Fitting a minibinder to a strand edge of Chloropicon profilin

This site on Chloropicon profilin poses a mixed chemical problem. An exposed strand offers backbone hydrogen bonds and greasy isoleucines, but they lie among positively charged side chains and loops rich in glycine and alanine. A binder has to cover the nonpolar surface without stranding the polar groups around it.

Target sequence: MSWQSYVDDHLMVDLPSGGKLTAAAIYGQDGGCWAQSAGFPALDADQAKILVTGFSDPGAVAASGIRIGDKKFISIGGIPGECLRGRKGAGGCTVKKTNTAMVIGIYDEGVQGGDCNVIVENLGDYLIGQNI

Starting binder, 94 residues: GNLPIRVKIYVSPKFDEEDLKDIKIIVRDLAKENGVKDDELIEKFVEKVVSILEKQAKNGKYVYDPEKGTVIIKGENGVYVIIIIFDKDFLKNQ

Here is the predicted structure of the unmutated complex.
């Protein structure tokens, strides 16, 4: 299964409570994009480094927010060492850490943040089980 | 279940009006996601959260009332952590 098919077939799908993610991607922790949906905000290497630090040090994203391209999300916490969760107005994001990558979902109004967390974190957990 | 509702928000002490607008939306959405359906009570609590931030944005922890609900604003490492614990019966009766 290609990286793009993980994004297209497992992330950019109809969600249980309605709607779809607005954008999704899989990035290496070095900031390299492995796959993304069309129009995903361009995450740069500096932003990737801060997100990776945020998994072990919540302070790295708490004051500045979770930043993905030109989007800023107020941190609402996650699971230390495992994921970050953020909000921007009625939308939000989930950033799930794997061994070598980050699985990222972004949603707008109309999507339940819990659905985003589940779908993003489940894919991340699957990849971890594949030693990714 | 009947477990207390908890809402966590991490806010820069230098929050601006845009941040306050987002915090209001976040509190409303998180309350609804945790099963709170009375919009009038949600708005009342949103206003309490904002009032606490504006009055106490400079420092510290505030425990509102353990019998009616607890708002904890903890100043740590350059951020406020807003932790809101709702008693669902309290919300229905307000």
């Amino acid at each position: 299964m290609s990286w793009q098919s993980y994004v297209d077939d497992h992330l950019m799908v109809d969600l249980p409570s309605g709607g779809k993610l607005t954008a999704a991607a899989i990035y290496g922790q070095d900031g390299g994009c492995w796959a993304q949906s069309a129009g995903f905000p361009a995450l740069d290497a500096d932003q990737a480094k801060i997100l990776v630090t945020g998994f072990s040090d919540p302070g790295a994203v708490a004051a500045s927010g979770i930043r993905i391209g030109d989007k800023k999300f107020i941190s609402i916490g996650g699971i230390p060492g495992e994921c970050l969760r953020g909000r921007k107005g009625a939308g939000g994001c989930t950033v799930k850490k794997t061994n070598t990558a980050m699985v990222i979902g972004i949603y707008d109004e109309g999507v339940q943040g819990g659905d985003c967390n589940v779908i993003v974190e489940n894919l991340g957990d699957y990849l971890i089980g594949q030693n990714i | 279940g009947n477990l207390p509702i908890r809402v966590k928000i991490y806010v820069s002490p230098k929050f601006d009006e845009e941040d306050l607008k987002d915090i209001k939306i976040i509190v409303r959405d998180l309350a609804k996601e945790n099963g709170v359906k009375d919009d009038e009570l949600i708005e009342k609590f949103v206003e309490k959260v904002v009032s606490i931030l504006e009055k106490q944005a400079k420092n510290g922890k505030y425990v509102y009332d353990p019998e009616k609900g607890t708002v904890i604003i903890k100043g740590e490492n350059g951020v406020y952590v807003i932790i809101i614990i709702f008693d669902k019966d309290f919300l229905k009766n307000q």

Every structure and every effect on binding here came from a predictive model, and none was measured. A script chose the mutations, applying each set to the best design so far, the parent.

At the start, the binder's first strand met the target's I74 to I76 stretch, while its first helix crossed target K72, I74 and the R87 to A90 segment. Mutated positions below always belong to the binder.

Round 1 changed I to M at position 25, a helix residue resting against target G89 and A90. The mutation rendered the binder neither more nor less potent in the prediction, so the parent stayed. M25 covered the same residues, suggesting that this spot did not need a branched side chain.

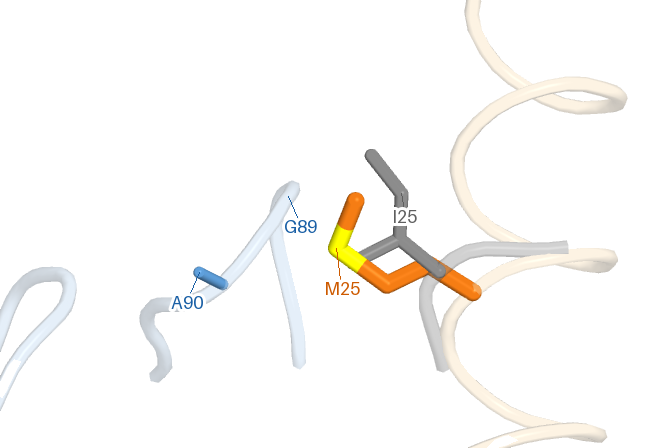
I to M at position 25 beside target G89 and A90, with the old side chain gray, the new one orange and target residues blue. Throughout, dashed lines are the polar contacts of just the one model drawn; the text follows the consensus of the predictions, so the two can differ.

Round 2 changed D to H at position 22, where the aspartate formed a salt bridge with target K88. In this model, the mutation appeared to leave the binder worse at binding, and it was dropped. The variant could not be placed reliably. A bulkier, mostly neutral ring was probably a poor substitute for a carboxylate beside a lysine.

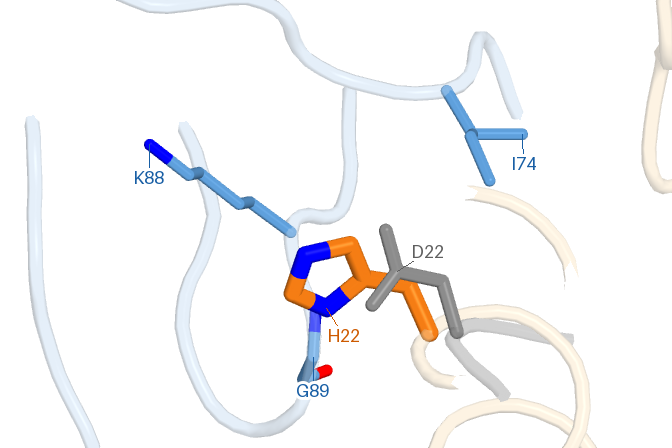
D to H at position 22, with target I74, K88 and G89.

Round 3 combined I to W at position 9, Y to F at position 10 and L to Q at position 30. I9 grazed target I74, S75 and I76, and L30 grazed R87. Y10 lay against target A62, S75, I76 and G77, with a backbone-to-backbone hydrogen bond to S75. The predicted verdict was strongly detrimental. No dependable complex emerged, so the added bulk, the missing hydroxyl and the new polar group all remained suspects.

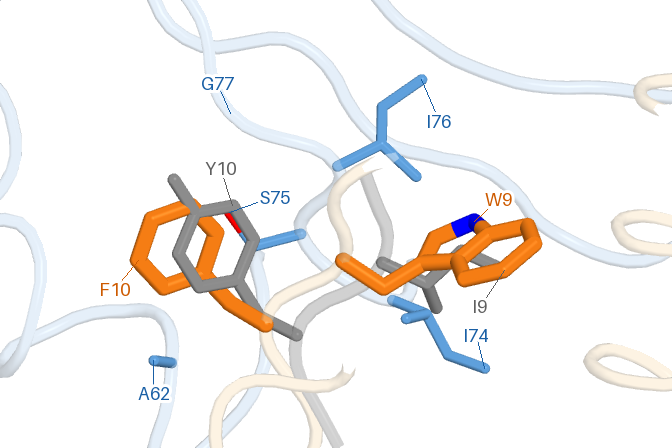
Y to F at position 10 and I to W at position 9, with target A62 and I74 through G77.

Round 4 tried Y to M at position 10, S to D at position 12 and I to T at position 23. Y10 covered the target's strand edge, while S12 and I23 only brushed target A63 and I74, respectively. The variant was predicted to bind far less strongly than the parent. Its placement was uncertain, but losing a ring and adding polarity beside nonpolar residues could both have hurt.

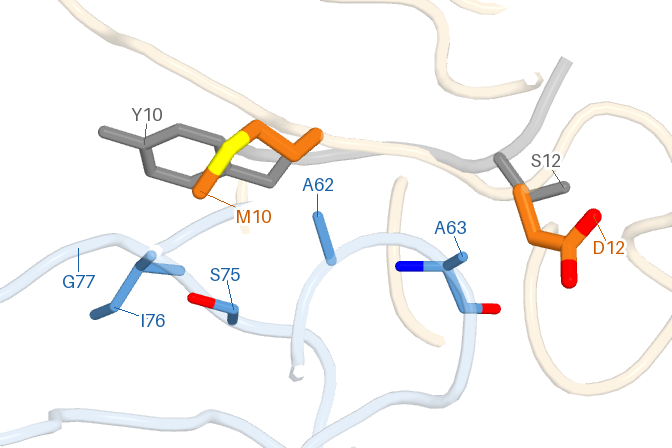
Y to M at position 10 and S to D at position 12, with target A62, A63 and S75 through G77.

Round 5 made I to T at position 9, E to Y at position 18 and E to D at position 33. The old contacts were all light: I9 with target I74 to I76, E18 with K88, and E33 with R87, Q112 and G113. The computed call was far worse. With no trustworthy pose, the contacts could not explain why.

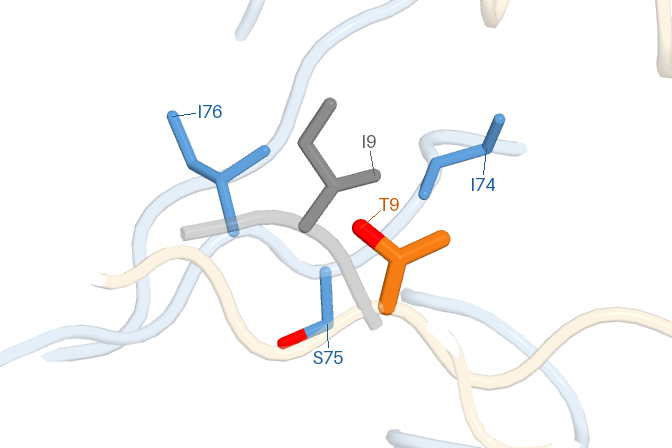
I to T at position 9, with target I74, S75 and I76.

Round 6 paired Y to V at position 10 with V to I at position 79. Both old residues leaned on target A62, Y10 also following the strand and V79 reaching A63. The binder was now expected to bind much less readily, and the model found no convincing placement. Valine may have been too short to cover the tyrosine's patch, though crowding at position 79 was also possible.

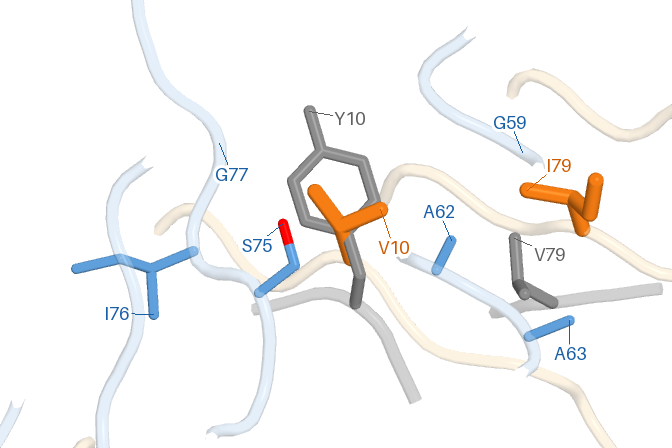
Y to V at position 10 and V to I at position 79, with target G59, A62, A63 and S75 through G77.

Round 7 changed V to L at position 11 and D to S at position 29. V11 had no lasting target contact, and D29 skimmed target R87, G89 and A90. The pair rendered the binder more potent in the prediction, and this became the parent. L11 lightly reached target A62 and I74, while S29 hydrogen-bonded to R87. A small hydroxyl may have fitted beside the arginine better than the carboxylate had, but neither mutation was tried alone.

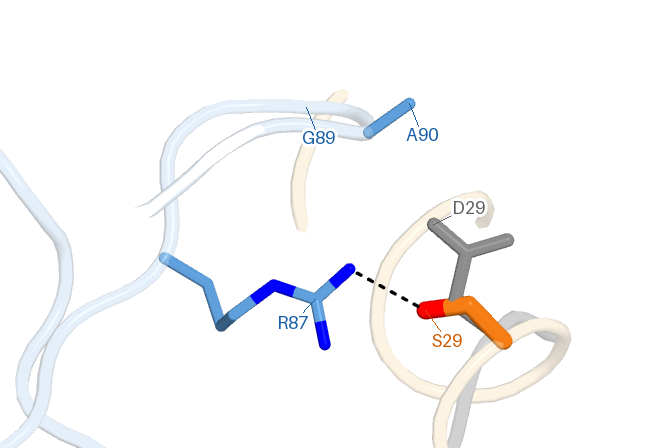
D to S at position 29, with target R87, G89 and A90.

Round 8 changed P to T at position 4, a loop residue with no regular target contact. In this model, the binder appeared worse at binding, so the parent stayed. T4 did not engage the target either. Elsewhere, S12 settled against target A63 and E18 lost a salt bridge the parent made with target K88. These contacts did not show how the distant mutation acted.

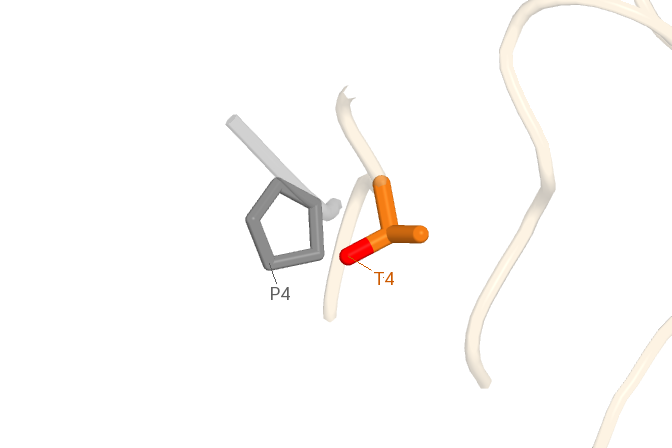
P to T at position 4, with no target residue near enough to draw.

Round 9 brought I to E at position 25, L to M at position 30 and A to P at position 57. I25 rested on target G89 and A90, L30 now sat against I76, and A57 made no stable contact. The predicted verdict was beneficial, and all three were carried forward.

E25 kept the old contacts, P57 stayed off the interface, and M30 touched both target I76 and R87. Flexible methionine plausibly spanned the two better, although the credit could not be divided. The shifts at S12 and E18 seen in round 8 recurred, so they alone could explain neither outcome.

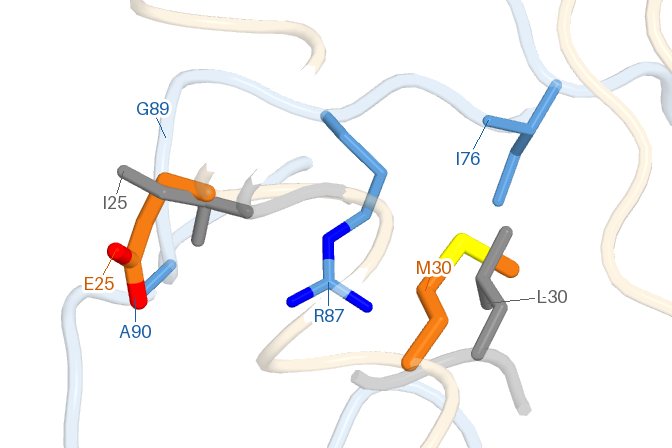
I to E at position 25 and L to M at position 30, with target I76, R87, G89 and A90.

Round 10 tried D to P at position 22, S to V at position 29 and E to F at position 33. In this parent, D22 hydrogen-bonded to the backbone of target G89, and S29 bonded to R87 while touching A90. E33 formed a salt bridge with target R87, lay against Q112 and hydrogen-bonded to the G113 backbone. The variant was predicted to bind far less strongly. It had no reliable pose. None of the new side chains could make those polar bonds, and proline may also have distorted the helix.

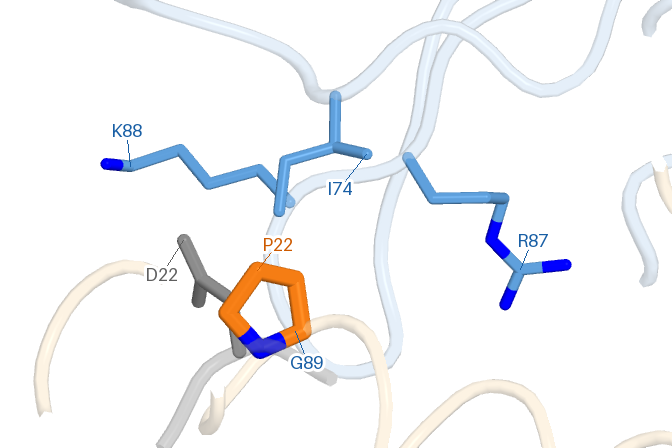
D to P at position 22, overlaid on the parent's pose, with target I74, R87, K88 and G89.

Round 11 made D to V at position 22, E to Y at position 25 and E to A at position 33. The old residues held the target's G89 backbone, G89 and A90, and the R87, Q112 and G113 cluster, respectively. The computed call was far worse. The complex was again uncertain, perhaps because three carboxylates had been removed opposite a positively charged surface.

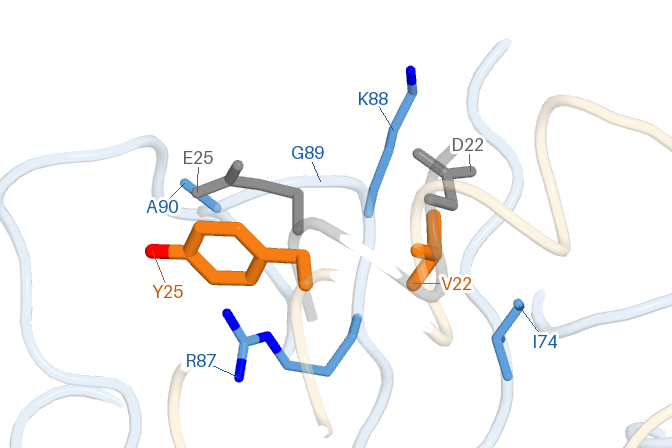
D to V at position 22 and E to Y at position 25, with target I74 and R87 through A90.

Round 12 paired I to F at position 9, which grazed the target strand, with E to G at position 33, the partner of target R87, Q112 and G113. The binder was expected to bind much less readily.

F9 did nestle against target I74 and I76, D22 reached I74, and E18 regained its bridge to K88. However, G33 held nothing, S29 lost its bond to R87, and M30 came away from I76 and R87. Loosening this end of the helix probably outweighed the gains, though neither mutation was isolated.

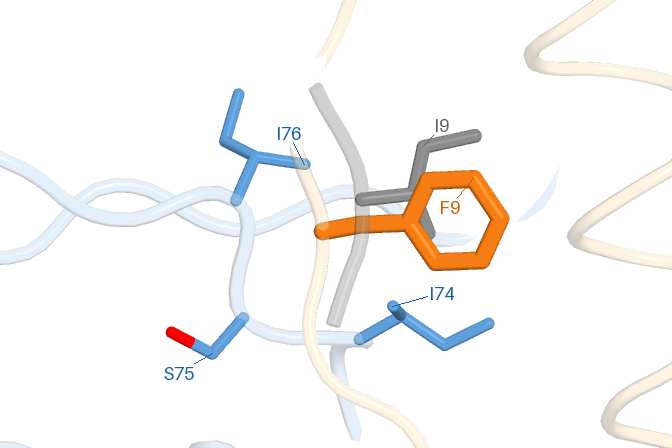
I to F at position 9, with target I74, S75 and I76.

Round 13 changed D to K at position 65, in a loop with no steady hold on the target. The mutation rendered the binder more potent in the prediction and was kept. K65 made no lasting contact either, so the interface offered no explanation. An effect on the binder's own fold or charge balance was conceivable.

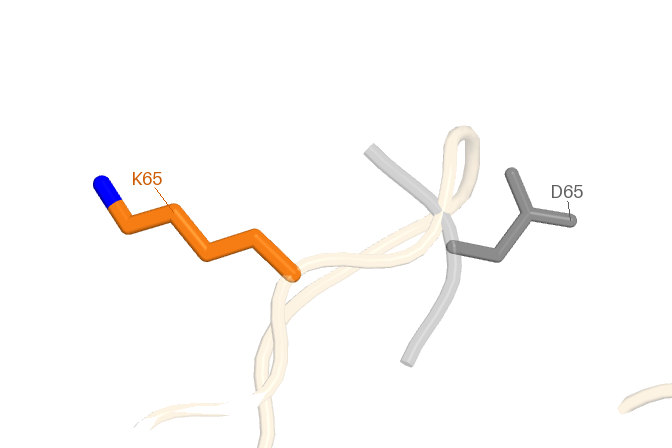
D to K at position 65, with the old binder overlaid on the new pose and no target residue near enough to draw.

Round 14 changed K to E at position 8, which brushed target I76, and K to I at position 74, which had no persistent contact. In this model, the binder appeared no better or worse, and the parent stayed. E8 still brushed I76 and the binder's I74 remained uninvolved, suggesting that neither lysine mattered much.

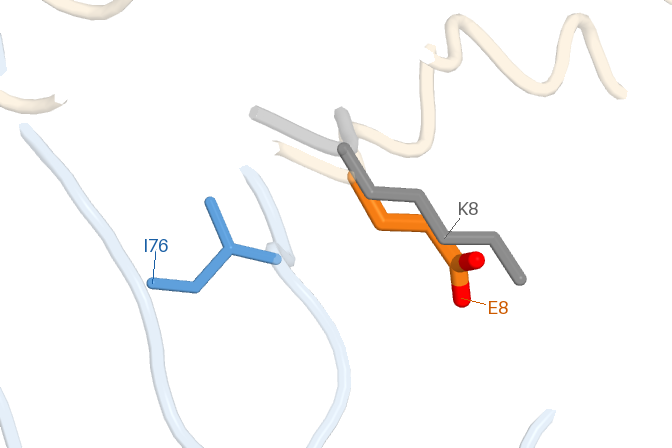
K to E at position 8, with target I76.

Round 15 combined P to T at position 4, I to V at position 5 and I to T at position 85, none of which engaged the target. The predicted verdict was inconsequential, and the set was not kept. The new residues also stayed clear of the target. The cost of T4 in round 8 therefore seemed to depend on the surrounding sequence.

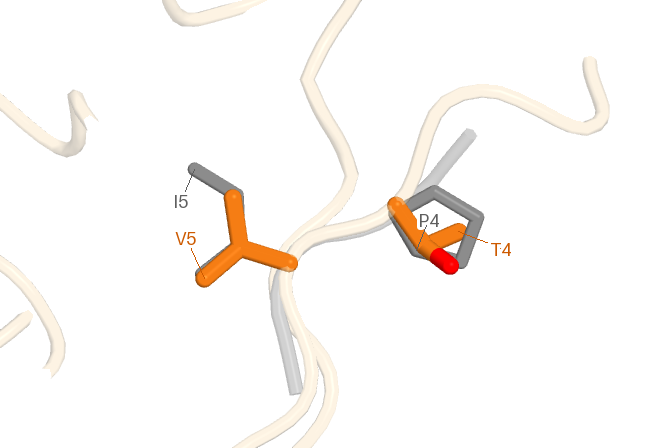
P to T at position 4 and I to V at position 5, with no target residue near enough to draw.

Round 16 tried K to E at position 8, at the fringe of target I76, with I to V at position 23, which now pressed against target I74. The variant was predicted to bind about as strongly as the parent, which stayed. E8 skimmed target S75 and I76, and V23 only grazed I74. A slightly shorter nonpolar side chain was apparently tolerable there.

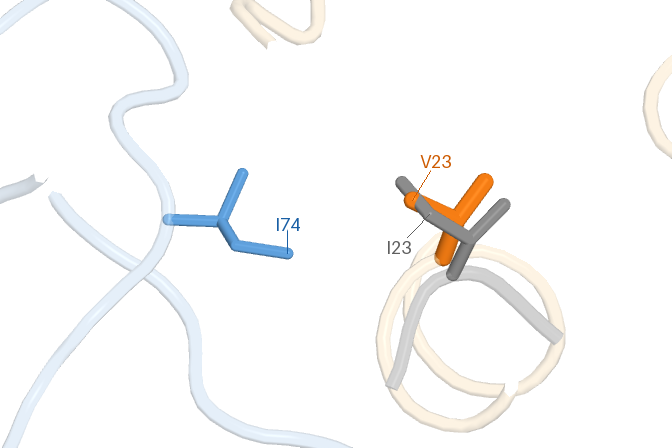
I to V at position 23, with target I74.

Round 17 changed L to F at position 11, where leucine lightly touched target A62 and I74. The computed call was worse, and the mutation was dropped. F11 added a faint contact with target A63, but I23 lost its snug fit against target I74. The ring may have been too large for a space that accepted valine or leucine.

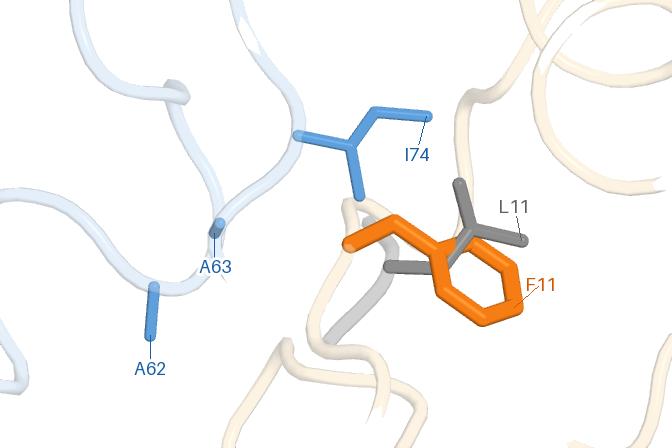
L to F at position 11, with target A62, A63 and I74.

Round 18 made K to G at position 8, Y to R at position 10 and E to R at position 33. K8 brushed target I76, Y10 covered the strand edge and A62, and E33 held R87, Q112 and G113. The binder was expected to bind much less readily.

G8 grazed target S75 and I76. R10 kept the A62 contact and the backbone bond to S75 but lost the packing along the strand, and R33 only hydrogen-bonded to Q112. S29 let go of target R87 and A90, and M30 left I76, although E18 again bridged to K88. Likely causes were the missing ring and a positive charge placed next to R87.

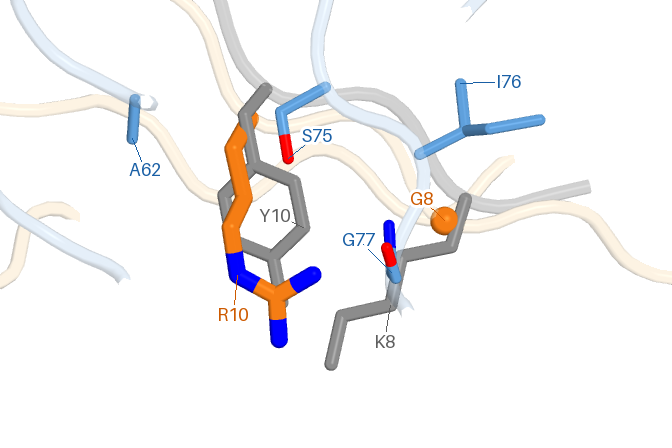
Y to R at position 10 and K to G at position 8, with target A62 and S75 through G77.

The best design overall came from round 13 and carried L11, E25, S29, M30, P57 and K65. It was predicted to bind far better than the start, with a confidently modelled interface.

Final sequence: GNLPIRVKIYLSPKFDEEDLKDIKEIVRSMAKENGVKDDELIEKFVEKVVSILEKQPKNGKYVYKPEKGTVIIKGENGVYVIIIIFDKDFLKNQ

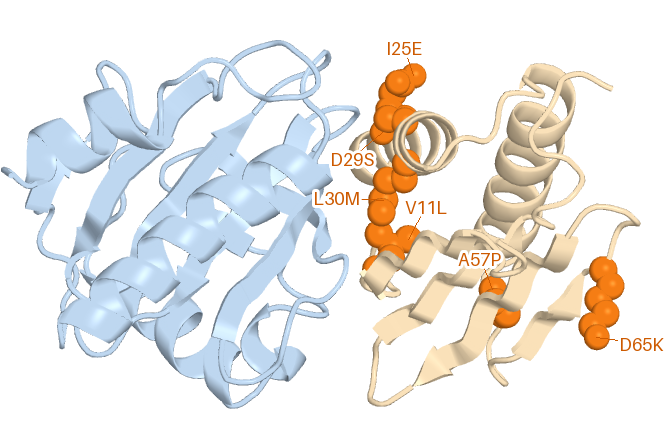
The final complex, with the target pale blue, the binder pale orange and side chains that differ from the start as orange spheres.

The predictions favor a binder that pairs with the backbone of target S75 and lays a tyrosine at position 10 across A62 and S75 to G77. Around it, binder S12 touches target A63 and V79 touches A62 and A63. Medium-sized nonpolar side chains suit the target's isoleucines, with binder I23 and I26 on I74 and M30 on I76. Position 11 favors leucine over phenylalanine, while position 25 is more permissive.

Along the helix, the predictions favor acids and a small hydroxyl: binder D19 for target K72, D22 for the G89 backbone, S29 for R87, and E33 for R87 and the G113 backbone. They argue against replacing D22, Y10 or E33, although the latter two were only ever changed alongside other mutations. They also warn against chasing a single contact, since the bridge from binder E18 to target K88 returned in much poorer designs that had loosened their hold on I76 and R87.